# Side-chain changes in a minibinder against a Rickettsia 2H phosphoesterase

The starting design is a 91-residue helical minibinder, modelled against the Swiss Army Knife 2H phosphoesterase domain-containing protein from Rickettsia.

Target sequence: MHKNELIFQKLDNPELIKVAKTLKNEGVVLQEKNYTYLKISDDFIHKLYPLIVEHEYLQKPNYFSEQCNIGAHITITYPNEQTVINNQDINVIHSFEIEELAKTQIENKQYYVLKVSSPSLISLRKKYQLPPQLNFKGYKVSLHITIAIKQLI

Starting design: MRELWEEAIRGAAEFARREAAKGDPELAGRFRELRRLLEEALRRGEEPSEEDKERIREAFRRLKRLYAEKNPEVQDERLDRAFLAVDRLIR

Co-folded model of the target and the binder:
């Protein structure tokens, strides 16, 4: 069993994808401790979340609260990858392309994501000796934007 | 089952009041309608009929989309509990 491979189920939502492709597809690299991310327009959640919850109630990711207020983003390095990005690479702009909407489940939590591609973010990871796939708690994941979550049970 | 009904109805009533206080009669009205439908369904029994589920589902669908569009930065655990309860009742 490949316990470090996530299974993604593609979701068909043409309206959501159409809207996503109208949004600014650039962001800026920010870092908080050992967590580095590409900060992108909050419209990736504000405008897309309403389109995904219409037929099933899903929760917003916790990115707009007192505990975590980073907003919409694409993770570049997770804390468990133990990598600190140098200042010369912080506040740098990168672009990305929307690929598909998908969902996956880790334990009792479902994640609804836009999968994206970004050669420059992959190159940034390579600069720091990181593979193109991210390591989220031992799971290999591609670059993505989390739009909604569902806690099961 | 009764706990889900109580959570759903209490939440709909609470958010109807909150939205009215904020000066949003459209959202307040939609929360009041959801509460009304939930209360009517519960009077017929704790297991909702398919007809009651469909009435609740339609009102809930419109409310979810409208609330999310009007409140893009709001994250509220009380709302989540209420909406998850409604979602389970109409499953």
């Amino acid at each position: 069993m490949h316990k470090n491979e996530l299974i993604f189920q593609k979701l068909d939502n043409p309206e959501l994808i159409k809207v996503a492709k109208t949004l600014k597809n650039e962001g800026v690299v920010l870092q908080e401790k050992n967590y580095t991310y590409l900060k992108i327009s909050d419209d990736f959640i504000h405008k897309l979340y309403p389109l995904i919850v219409e037929h099933e109630y899903l929760q917003k990711p916790n990115y707009f609260s007192e505990q975590c207020n980073i907003g919409a983003h694409i993770t570049i390095t997770y804390p468990n990858e133990q990598t600190v990005i140098n200042n010369q690479d912080i506040n740098v702009i990168h672009s990305f392309e929307i690929e598909e909407l998908a969902k996956t489940q880790i334990e009792n939590k479902q994640y609804y994501v836009l999968k994206v591609s970004s050669p420059s973010l992959i190159s940034l990871r390579k600069k720091y000796q990181l593979p193109p796939q991210l390591n989220f708690k031992g799971y290999k994941v591609s670059l993505h934007i989390t739009i909604a979550i569902k806690q099961l049970i | 089952m009764r706990e889900l009904w109580e959570e759903a109805i209490r939440g709909a009533a609470e958010f109807a009041r909150r939205e009215a206080a904020k000066g949003d009669p459209e959202l307040a009205g939609r929360f009041r309608e959801l509460r009304r439908l939930l209360e009517e369904a519960l009077r017929r029994g704790e297991e909702p009929s398919e007809e009651d589920k469909e009435r609740i589902r339609e009102a809930f669908r419109r409310l979810k989309r409208l609330y999310a569009e009007k409140n893009p930065e709001v994250q509220d655990e009380r709302l989540d509990r209420a909406f998850l309860a409604v979602d389970r009742l109409i499953r």

The binder engages the target through helix 3, helix 4 and the loop between them. Both helices rest against target Y57, and helix 3 continues past target E54, P50 and Y49. The loop hydrogen-bonds through its backbone to target H46 and K60.

All structures and binding effects here are computed rather than measured, and may be mistaken. Changes are made to the binder, and each variant is compared with the parent sequence, the best design up to that point.

## The helices around target Y57

The K64E substitution is predicted to reduce affinity sharply. Binder K64 lies against target Y57 and hydrogen-bonds to the backbone of target V53 and E54. Glutamate cannot donate those bonds and brings negative charge toward an acidic loop, which may explain why no reliable bound structure emerges.

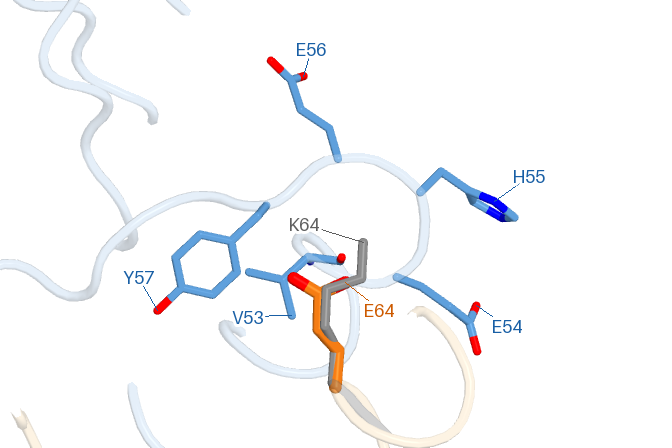
K64E laid onto the parent's pose near target V53, E54 and Y57, with the old side chain gray, the new one orange and target residues blue. Only one of the repeated predictions is pictured each time, with dashes for its possible hydrogen bonds; the text goes by what most predictions agree on, which may be fewer bonds.

The D80Y/L84I variant probably binds much worse, according to the model. In the parent, binder D80 hydrogen-bonds to target Y57 and binder L84 leans on the same residue. The variant's placement is uncertain; either the bulky ring or the altered branching could disturb this fit.

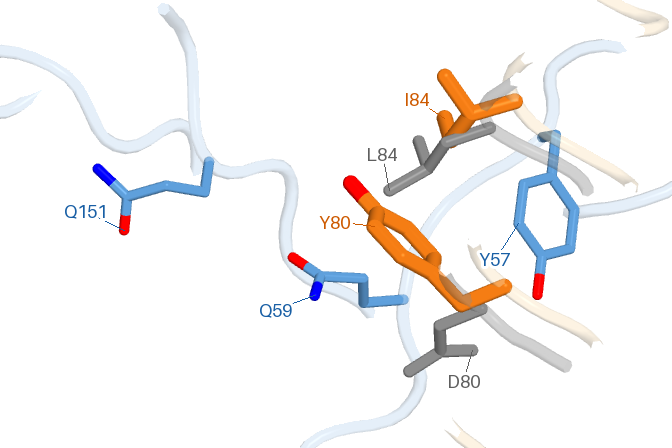
D80Y/L84I beside target Y57, Q59 and Q151.

## Helix 3, the connecting loop and their neighbours

With K64A/E73Y in place, the binder is predicted to bind far better. Binder A64 gives up the lysine's hydrogen bonds but still touches target Y57. Binder E73 sat near the like-charged target D42, whereas tyrosine hydrogen-bonds to target H46 and lies against H46 and F64. Elsewhere, binder F60 reaches target Y57, binder R65 meets target P50, and binder D87 forms a salt bridge with target K150. Replacing repulsion with aromatic contact plausibly helps, although the changes are not tested separately. This variant becomes the parent sequence.

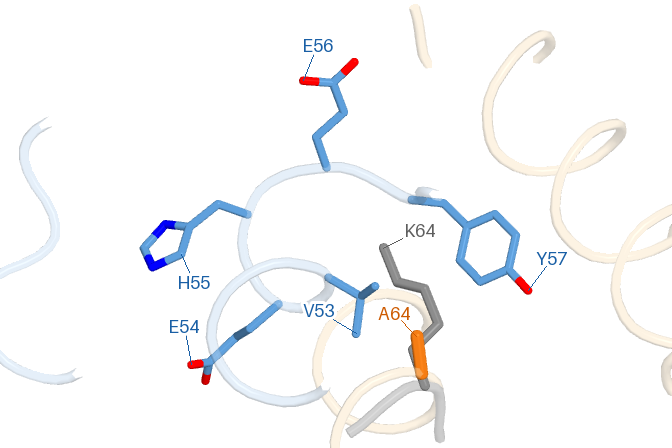
K64A beside the target stretch from V53 to Y57.

Predicted affinity after Y73H/F83Y stands far below that of the parent. Binder H73 keeps the contacts with target H46, but its smaller ring no longer reaches target F64. Binder Y83 meets target Y57 as phenylalanine did, and binder Q75 loses its hydrogen bond to the target P61 backbone. Reduced aromatic coverage is a possible cause, though the added hydroxyl may also cost something.

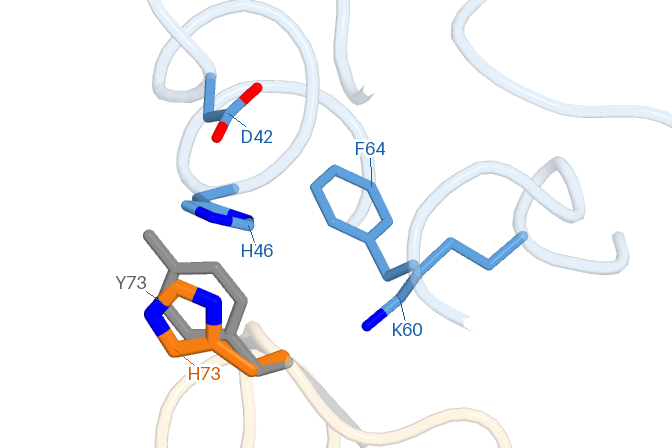
Y73H among target D42, H46, K60 and F64.

R65S/D80N greatly loosens the binder's predicted hold, leaving no dependable model of the complex. In the parent, binder R65 forms salt bridges with target E15 and E54 and touches target P50, a reach that serine lacks. Asparagine also removes the charge from binder D80, the hydrogen-bond partner of target Y57. Either loss could be responsible.

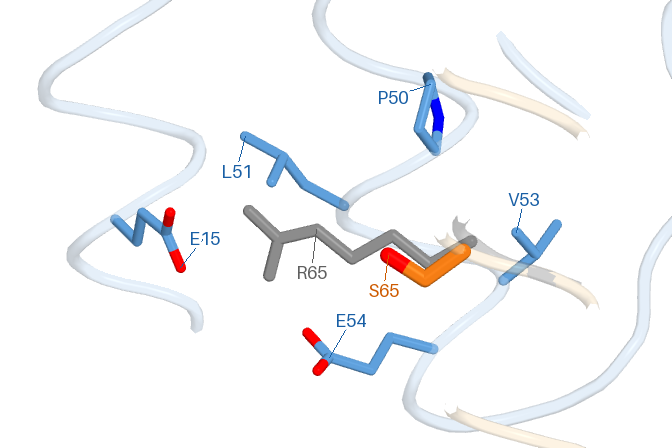
R65S laid onto the parent's pose near target E15, P50 and E54.

Under A64Q, computed binding is much worse. Glutamine still touches target Y57, but binder R65 leaves target P50, and binder Q75 loses its contacts with target K60 and P61. This single change suggests that a small residue at position 64 lets the surrounding interface settle more closely.

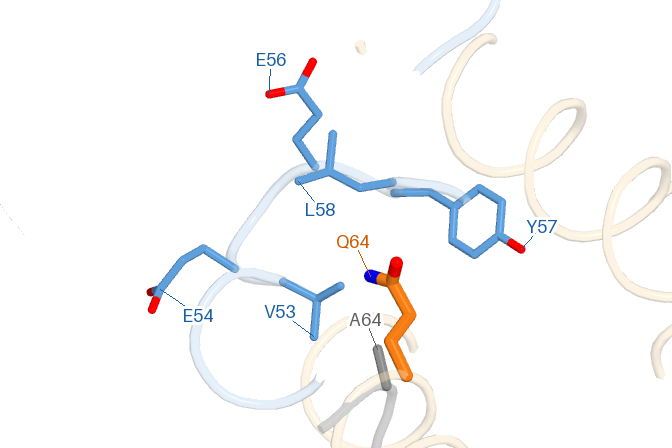
A64Q near target V53, E54, Y57 and L58.

The A68L/P72K/R88T substitutions are expected to reduce affinity severely, and the binding arrangement becomes uncertain. Binder A68 fits against target Y49 and P50, where leucine may be too large. Binder P72 rests on target H46 and makes backbone hydrogen bonds to target H46 and K60; lysine could relax that loop geometry. Binder R88 has no persistent target contact to lose.

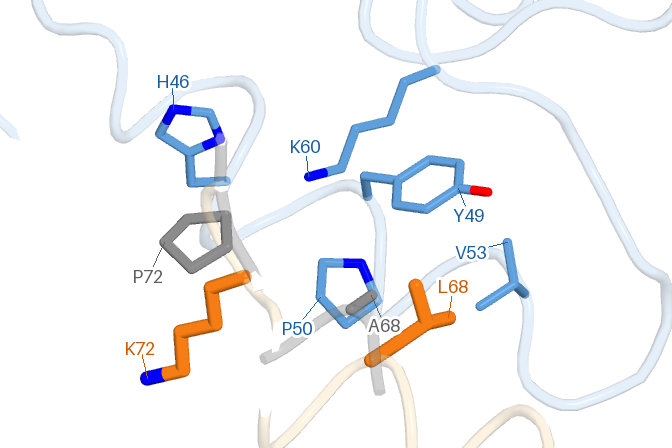
P72K and A68L near target H46, Y49, P50 and K60.

The V74A variant probably binds better, by the model's estimate. Alanine retains the backbone hydrogen bond to target K60, while binder Q75 loses its contacts with target K60 and P61. The contacts do not explain the gain, although they suggest that valine's extra bulk is unnecessary. V74A is carried forward.

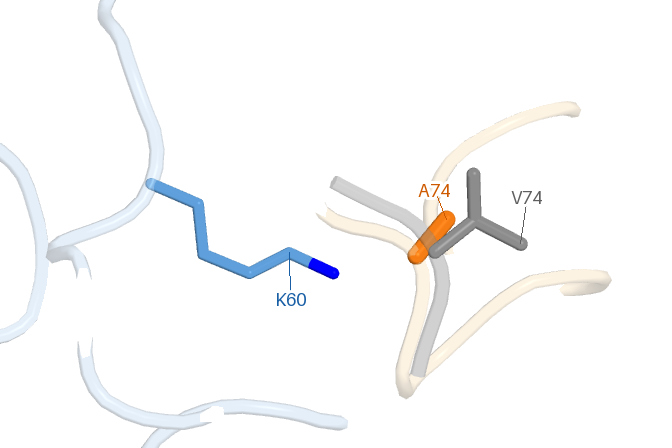
V74A beside target K60.

## Positions across both helices and the loop

With E69L/A74G/L84V in place, the binder is expected to bind far worse. Binder L69 still touches target P50, but G74 only grazes target K60, and the shorter V84 keeps target Q59 while losing Y57. Binder Q75 gains contacts with target K60 and P61. However, the binder loses hydrogen bonds from N71 to target K60 and from Y73 to target H46, along with the R65 salt bridge to target E15. A more flexible loop and thinner cover on target Y57 may both contribute.

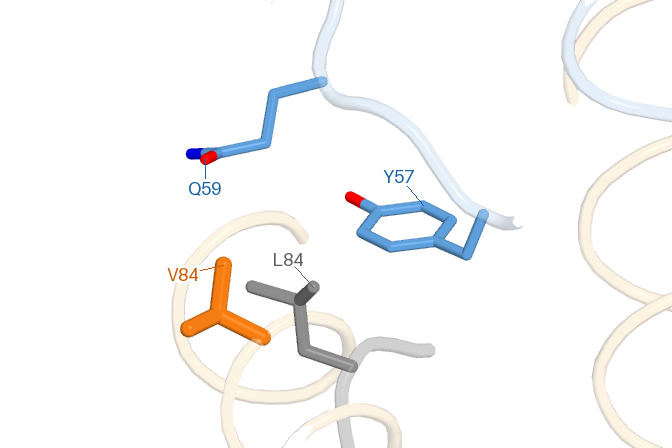
L84V beside target Y57 and Q59.

Computed affinity after P72A/D80M falls far below the parent's, with no trustworthy bound structure. Alanine removes the proline ring that meets target H46 and presumably stiffens the loop. Methionine cannot reproduce the hydrogen bond from binder D80, which also touches target Q59, to target Y57. The two effects cannot be separated.

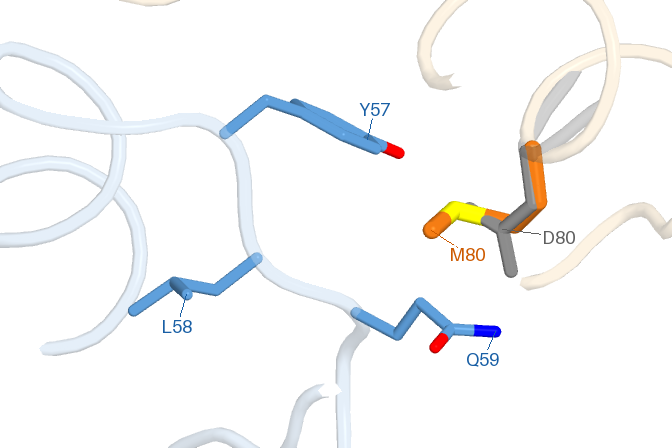
D80M laid onto the parent's pose near target Y57, L58 and Q59.

R61L/Y73W tightens the predicted hold on the target. Binder L61 extends the arginine's contact with target E54 to E56 and Y57. Binder W73 gives up the hydrogen bond to target H46 but spreads across target D42, H46 and F64, and binder Q75 engages target P61 and N62. Broader surface contact may outweigh the polar bonds lost elsewhere, from binder R65, N71 and D80 to target E15, K60 and Y57, respectively. Both changes enter the parent sequence.

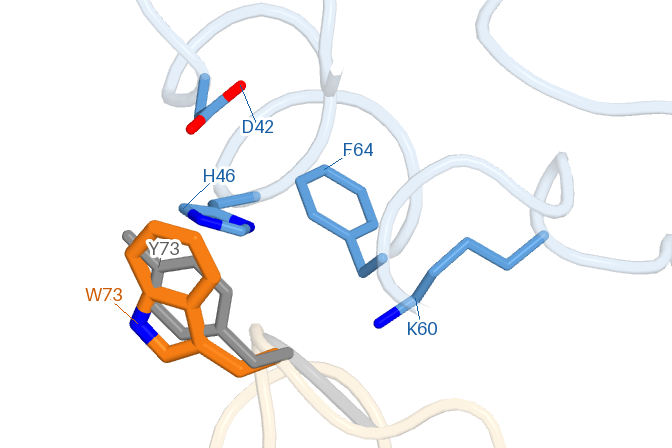
Y73W among target D42, H46, K60 and F64.

Under E69Y/F83Y/D87S, modelled binding is much worse. Binder Y69 makes only marginal contact with target P50, while Y83 stays against target Y57. Binder S87 loses the aspartate's salt bridge with target K150 and most of its contact with target Y57, and binder Q75 leaves target N62. The lost charge pair is a plausible cause, although F83Y has now appeared in two weaker variants.

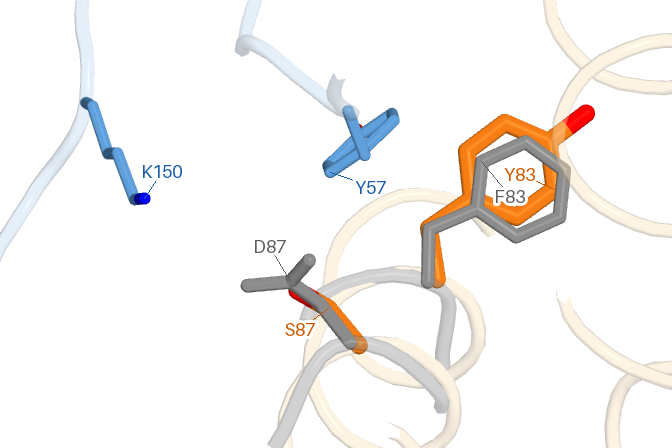
D87S and F83Y beside target Y57 and K150.

The R18E/F60M/E69M substitutions are predicted to enhance affinity. Binder position 18 has no lasting target contact before or after. Binder M60 and M69 keep their predecessors' contacts with target Y57 and P50, respectively, and flexible, nonpolar methionine may suit these ring surfaces. Binder R65 trades its salt bridge with target E54 for contact and a backbone hydrogen bond at target V53, and binder D80 regains its bond to target Y57. Binder L61 leaves target Y57, and A68 leaves target P50. No change can be credited alone, and all three are carried forward.

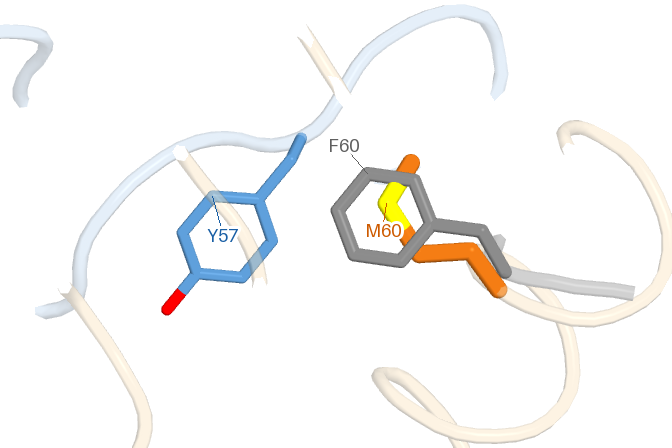
F60M beside target Y57.

## The loop against target D42 to S65

The E47R/L61R/W73R variant probably binds much worse, as modelled. Binder position 47 makes no sustained target contact in either form. Binder R61 contacts target E54, including its backbone, where leucine lay against H55 and E56, and binder R65 shifts from target V53 back to E54. Binder R73 forms a salt bridge with target D42 but abandons H46 and F64, suggesting that charge pairing here does not replace a broad ring.

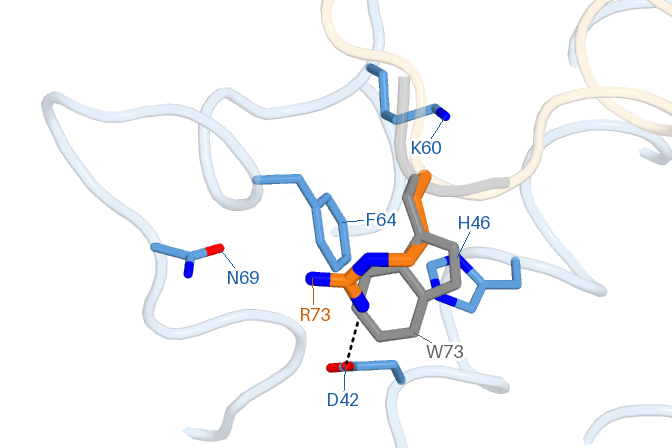
W73R among target D42, H46, K60 and F64.

With R57Y/Q75Y in place, the binder is predicted to bind far worse. Binder R57 only brushes target H55, and its replacement gains a hydrogen bond to the backbone of target Y57. Binder Q75, however, hydrogen-bonds to the backbone of target P61, Y63 and F64 and lies along N62, F64 and S65; tyrosine keeps only the N62 contact. Binder R65 also leaves target V53. Loss of the glutamine's network is the likeliest explanation.

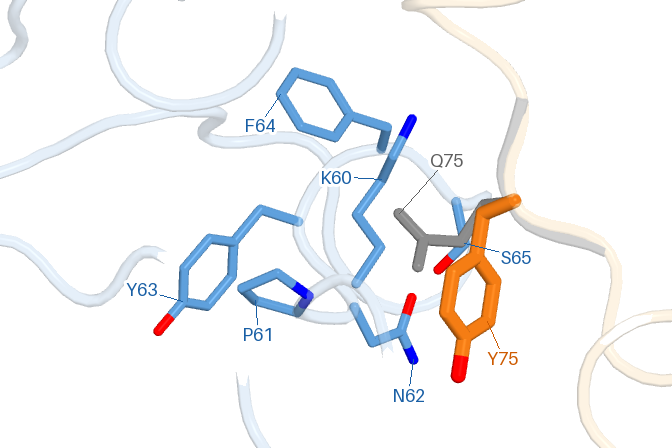
Q75Y beside the target loop from K60 to S65.

Expected affinity after R57M/P72K/Q75P stands far below that of the parent, and the model cannot place the binder reliably. Binder R57 has little contact to lose. Removing binder P72 from beside target H46 and adding proline at 75 may reshape the loop, and proline cannot supply glutamine's hydrogen bonds to the target backbone.

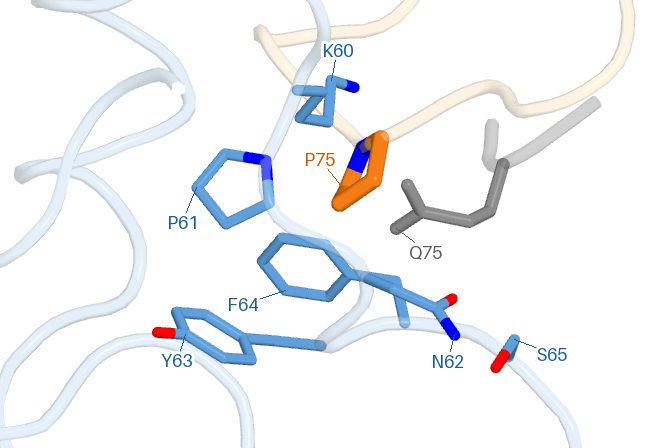
Q75P laid onto the parent's pose beside target K60 to S65.

## The assembled interface

The best design carries R18E/F60M/R61L/K64A/E69M/E73W/V74A. It is predicted to bind far better than the starting design, with a confidently modelled interface.

Final sequence: MRELWEEAIRGAAEFAREEAAKGDPELAGRFRELRRLLEEALRRGEEPSEEDKERIREAMLRLARLYAMKNPWAQDERLDRAFLAVDRLIR

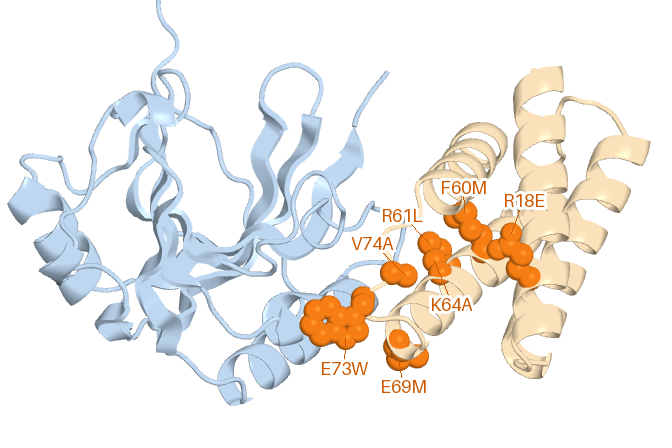
The final complex, with the target pale blue, the binder pale orange and side chains that differ from the start shown as orange spheres.

The predictions favor enclosing target Y57 with nonpolar binder side chains: M60, A64, F83 and L84. They also favor keeping binder D80 to hydrogen-bond with Y57, and D87 to pair with target K150. Along helix 3, the preferred pattern is leucine at 61 beside target H55 and E56, arginine at 65 against P50 and V53, alanine at 68 against Y49, and methionine at 69 against P50.

In the binder loop, the predictions favor proline at 72, a large aromatic at 73 covering target H46 and F64, alanine at 74 bonding through its backbone to target K60, and glutamine at 75 to meet the backbone of the adjoining target loop.

The clearest changes to avoid are glutamate or glutamine at binder position 64. Every variant that replaces P72 or D80 loses a reliable bound structure, and charged or smaller residues at 73, glycine at 74, tyrosine at 83 and replacements of Q75 also accompany weaker predicted binding. Only positions 64 and 74 are varied alone, so the other preferences remain inferences from combined changes.